How do you grip a protein surface made mostly of β-strands, where backbone groups need hydrogen-bond partners and greasy side chains lie among charged ones? That is the problem posed by this site on bacterial tRNA(Ile)-lysidine synthase, and the binder here is a nanobody. Every structure below is computed, and every gain, loss or tie is an estimate rather than a measurement.

Target sequence: MQFGRFRVAARLARCQGPASVAEPALARDRLPATLTVRSWRPGDRIRPLGLGGTKTLQDVFTDAKVPRALRAELPVVEAAGEIAWVAGVCVSERFAARPREPAVVLSARLARGDGDSAEG

Starting nanobody: QVQLQESGGGLVQPGGSLRLSCAASGDVSSIEDMGWYRQSPGKQRELVATISNDGIIIHVYSVKGRFTISRENAKNAWYLQMNSLKPEDTGVYYCHAKYGLNKESWGQGTQVTVSS

Numbering runs sequentially along each chain, without an antibody scheme. In the starting model, the binder's CDR2 and adjoining framework pair backbone to backbone with the target's Ala33, Leu35 and Val37. Each variant is compared with the reference, the best design so far.

## Variant 1: position 50

As a variant of the starting design, p.Thr50Ile is predicted to be a weaker binder of the target. Thr50, in CDR2, rests against the target's Met1. Isoleucine looks like a reasonable partner for methionine, but no reliable complex emerges. Its extra bulk or the missing hydroxyl could be responsible.

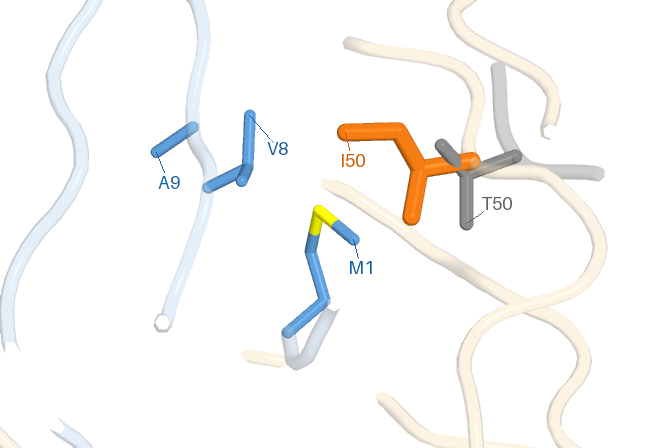
The p.Thr50Ile change near target Met1, Val8 and Ala9, with the old side chain gray, the new one orange and target residues blue. Throughout, dashed lines are the polar contacts of just the one model drawn; only those that persist from model to model count as bonds in the text.

## Variant 2: position 54

With p.Asp54Phe, predicted affinity falls sharply. Asp54, also in CDR2, lies against the target's Leu12. With phenylalanine the model cannot place the binder convincingly, which suggests that a neighbouring leucine is not enough to make an aromatic ring welcome.

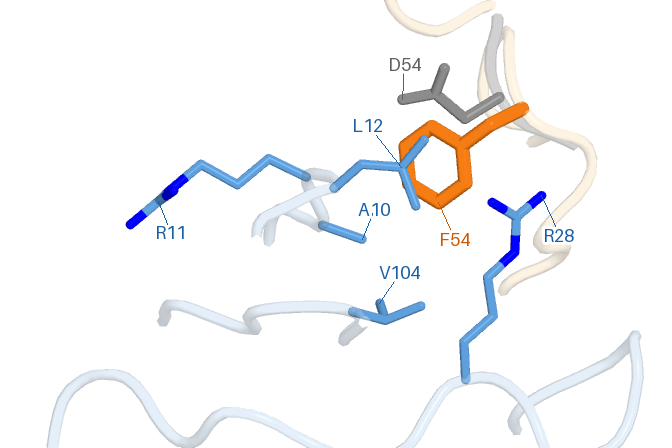
The p.Asp54Phe change near target Ala10, Arg11 and Leu12.

## Variant 3: position 57

Bottom line on p.Ile57Asn: much poorer predicted binding. Ile57 of CDR2 hydrogen-bonds through its backbone to the target's Ala33 and Leu35, while leaning on Thr34. The asparagine variant has no trustworthy docking. Asparagine is more polar and less suited to β-strands, so it may undermine the pairing.

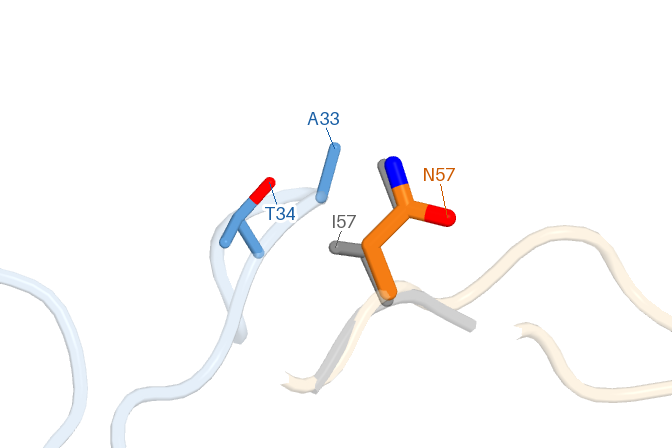
The p.Ile57Asn change beside target Ala33 and Thr34.

## Variant 4: position 52

The p.Ser52Thr variant is predicted to be a much stronger binder and becomes the reference. Ser52 in CDR2 has no consistent target contact, and threonine only grazes the target's Ala10. Nearby, the binder's Asp54 gains a hydrogen bond to the backbone of target Leu12, while Ile57 loses its bond to target Ala33. So light a touch hardly explains the gain; my inference is that the branched side chain settles the loop into a better shape.

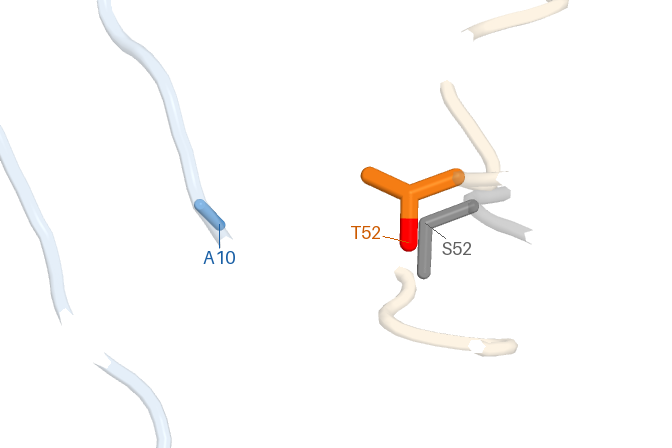
The p.Ser52Thr change beside target Ala10.

## Variant 5: position 54

With p.Asp54Gly, modelled affinity falls. Glycine gives up aspartate's hydrogen bond to target Leu12 and merely brushes that residue and Arg28. The binder's Ile57 recovers its bond to target Ala33, but Ile56 loses contact with target Ala10 and Arg11. Asp54 apparently helps position its neighbours too.

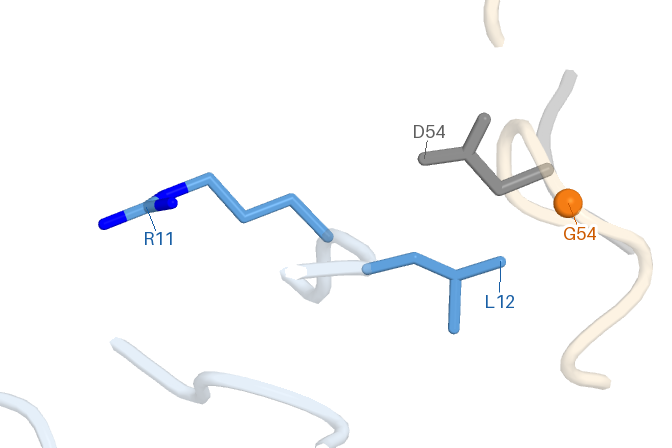
The p.Asp54Gly change near target Arg11 and Leu12.

## Variant 6: position 57

Bottom line on p.Ile57Ser: far poorer binding in the model. Serine keeps the backbone bond to target Leu35 but loses isoleucine's contact with Thr34, and the binder's Asp54 lets go of the target's Leu12 backbone. Together with the asparagine result, this suggests that the strand pairing needs support from a branched, nonpolar side chain.

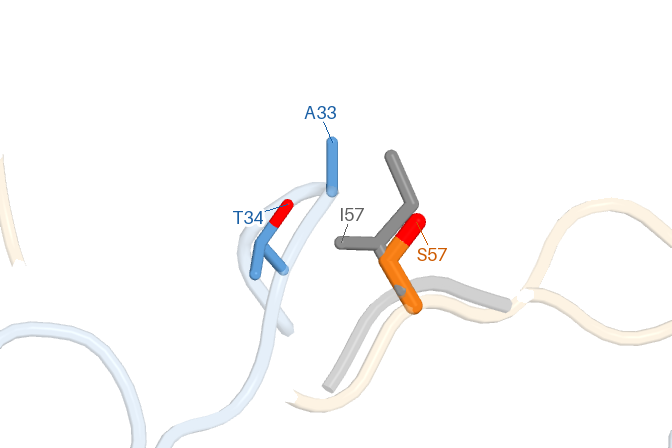
The p.Ile57Ser change beside target Ala33 and Thr34.

## Variant 7: position 54

Against the reference, p.Asp54Leu is expected to be a far weaker binder. Leucine roughly matches aspartate's shape, but its side chain cannot hydrogen-bond to the backbone of target Leu12. No dependable binding mode is found, so shape alone seems insufficient.

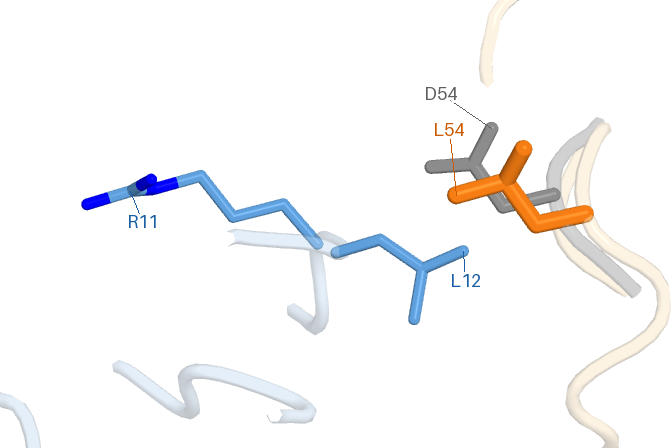
The p.Asp54Leu change near target Arg11 and Leu12.

## Variant 8: position 54

With p.Asp54Met, computed affinity drops steeply. Methionine is flexible enough that it might mould itself around target Leu12, yet the binder's placement becomes uncertain. As with leucine, a greasy side chain seems a poor substitute for aspartate's polar contact.

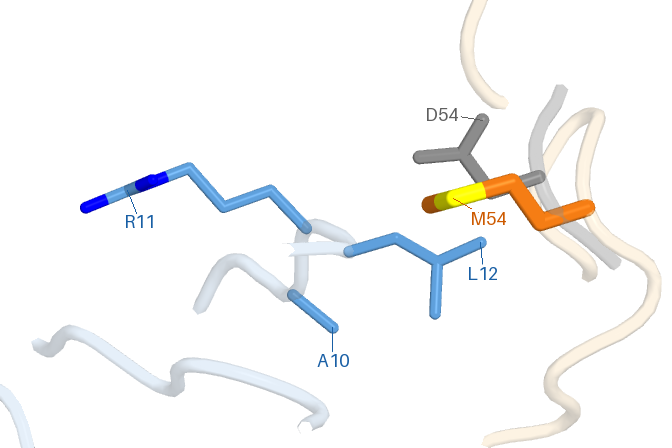
The p.Asp54Met change near target Ala10, Arg11 and Leu12.

## Variant 9: position 56

Bottom line on p.Ile56Phe: much poorer predicted binding. Ile56 of CDR2 nestles among the target's Ala10, Arg11, Leu12 and Val104. Phenylalanine keeps the hydrophobic character but yields no credible complex, plausibly because its broad, rigid ring does not fit the same space.

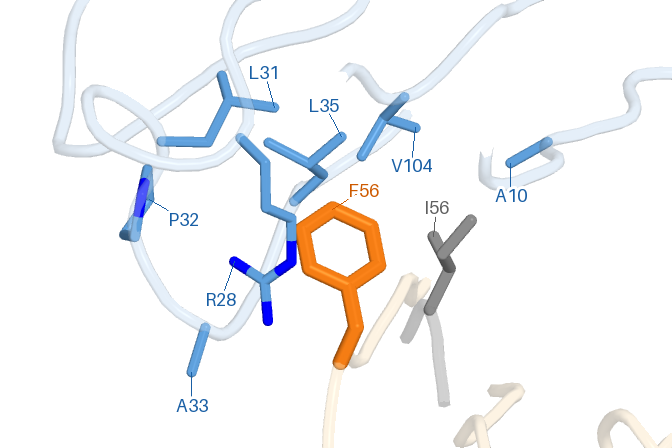
The p.Ile56Phe change among target residues including Ala10, Leu35 and Val104.

## Variant 10: position 54

The p.Asp54Glu variant comes out as a weaker binder in the prediction. Glutamate keeps the charge and still lies against target Leu12, but the hydrogen bond to its backbone disappears. The extra methylene probably carries the carboxylate out of position.

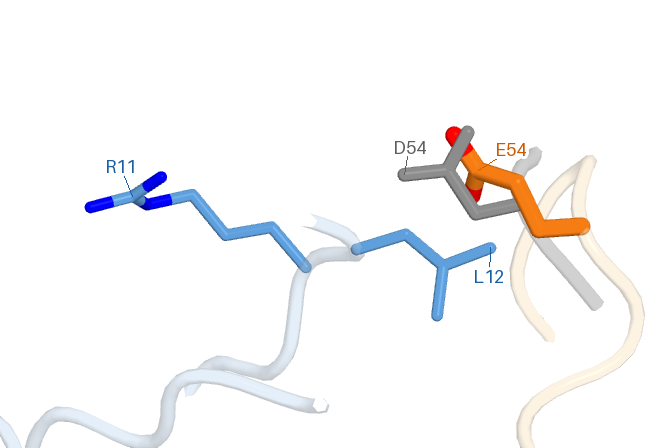
The p.Asp54Glu change near target Arg11 and Leu12.

## Variant 11: position 54

With p.Asp54Arg, predicted affinity falls a long way. A long, positive side chain replaces the short acid that bonds to target Leu12, and the model settles on no reliable arrangement. Repulsion from the target's Arg11 may contribute, though uncharged bulky residues also fare badly here.

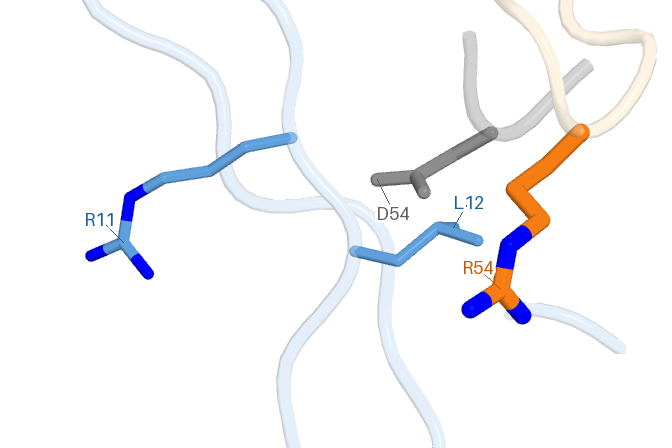
The p.Asp54Arg change near target Arg11 and Leu12.

## Variant 12: position 29

Bottom line on p.Ser29Arg: predicted binding essentially unaffected. Neither serine nor arginine at this CDR1 position makes lasting contact with the target, so the added charge presumably has nothing to act on. The reference keeps serine.

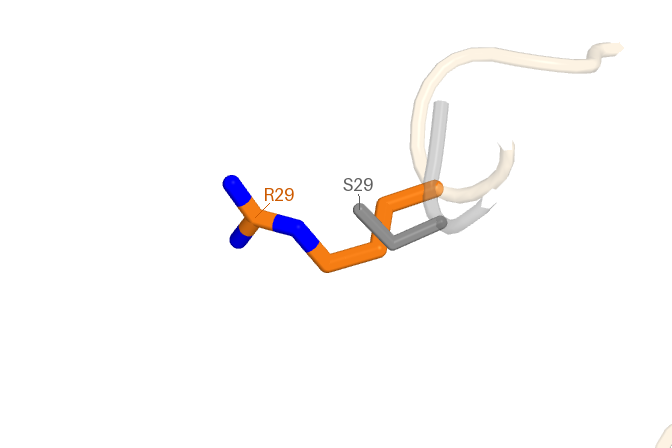
The p.Ser29Arg change, with no target residue close enough to draw.

## Variant 13: position 33

As a variant of the reference, p.Asp33Glu is predicted to be a stronger binder, and it is carried forward. The binder's Asp33, in CDR1, does not steadily engage the target. Glutamate lies against target Met1 and hydrogen-bonds to its backbone. The same lengthening that costs a bond at position 54 appears to supply the reach for one here.

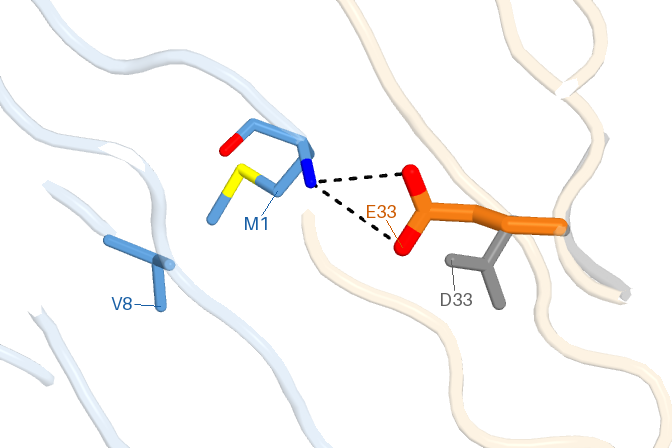
The p.Asp33Glu change near target Met1 and Val8.

## Variant 14: position 58

With p.Ile58Met, modelled affinity stays about where it was. Ile58 of CDR2 sits against the target's Met1, Leu35 and Val37. Methionine keeps those contacts and also reaches target Val8 and Val77. The added reach may be offset by the cost of ordering a floppier side chain. Isoleucine stays.

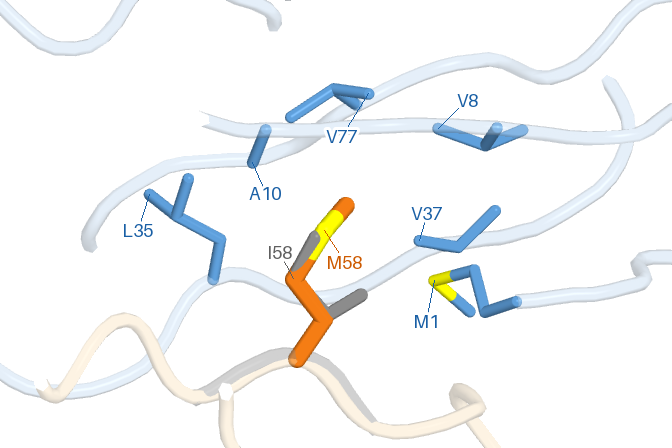
The p.Ile58Met change among target Met1, Val8, Leu35, Val37 and Val77.

## Variant 15: position 98

Bottom line on p.Lys98Glu: improved predicted binding, and a new reference. Lys98 in CDR3 has no stable partner on the target, whereas glutamate forms a salt bridge with the target's Arg7. Reversing the charge likely turns an unfavourable neighbour into an attractive one.

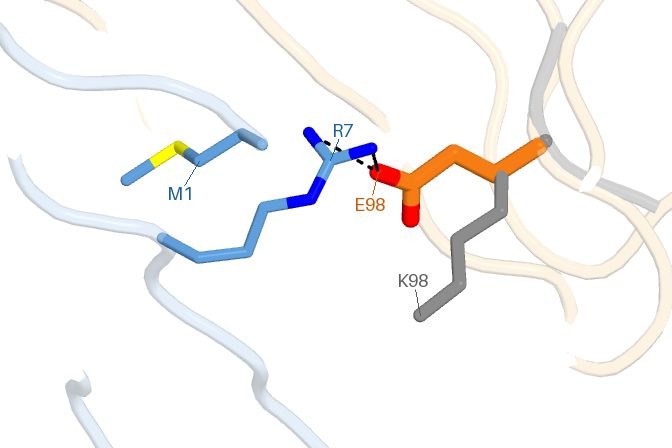
The p.Lys98Glu change near target Met1 and Arg7.

## Variant 16: position 104

The p.Glu104Gly variant is predicted to bind about as well as the reference. The binder's Glu104, in CDR3, also forms a salt bridge with target Arg7, and glycine leaves no steady contact. Perhaps that bridge adds little while the binder's Glu98 holds the same arginine. The change is not kept.

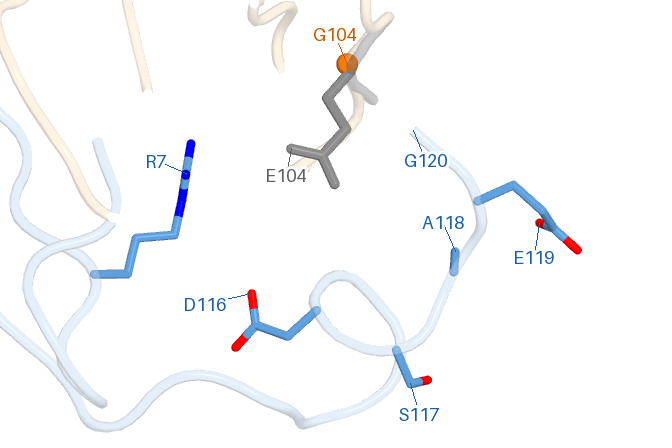
The p.Glu104Gly change near target Arg7 and the stretch from Asp116 to Gly120.

## The overall best design

The best design is p.Asp33Glu/p.Ser52Thr/p.Lys98Glu. It has a confidently modelled interface and is predicted to bind far better than the starting nanobody.

Final sequence: QVQLQESGGGLVQPGGSLRLSCAASGDVSSIEEMGWYRQSPGKQRELVATITNDGIIIHVYSVKGRFTISRENAKNAWYLQMNSLKPEDTGVYYCHAEYGLNKESWGQGTQVTVSS

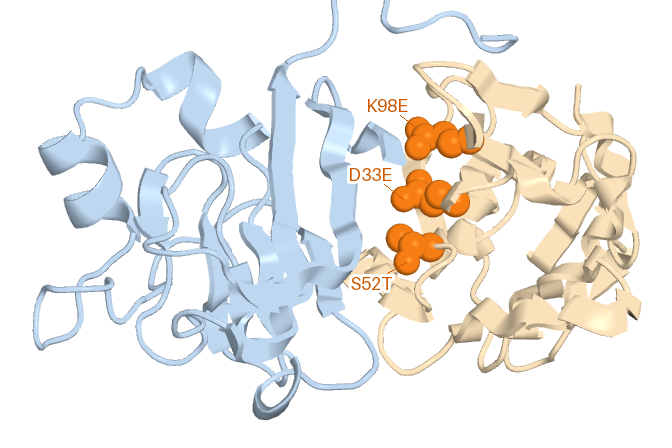
The whole final complex, with the target pale blue, the binder pale orange and the side chains that differ from the start as orange spheres.

## What this target wants

The predictions favor a binder strand that pairs with the target's Leu35 and Val37, here through Ile57, His59 and Tyr61, with snug aliphatic side chains alongside. In the binder, that means isoleucine at 56 and 57, and isoleucine or methionine at 58. Threonine is preferred to isoleucine at 50 and to serine at 52.

Around that core, the models favor acids of the right length: Asp54 for the backbone of target Leu12, Glu33 for the backbone of target Met1, and Glu98 for target Arg7. With Glu98 present, the binder's Glu104 looks dispensable. The final model also has binder Tyr37 bonding to target Gln2, Lys64 to target Glu78 and Asn102 to target Arg109, though no variant tests these.

The predictions argue against an aromatic ring at binder position 56, small polar residues at 57, lysine at 98, and every replacement tried for Asp54, especially the hydrophobic ones and arginine.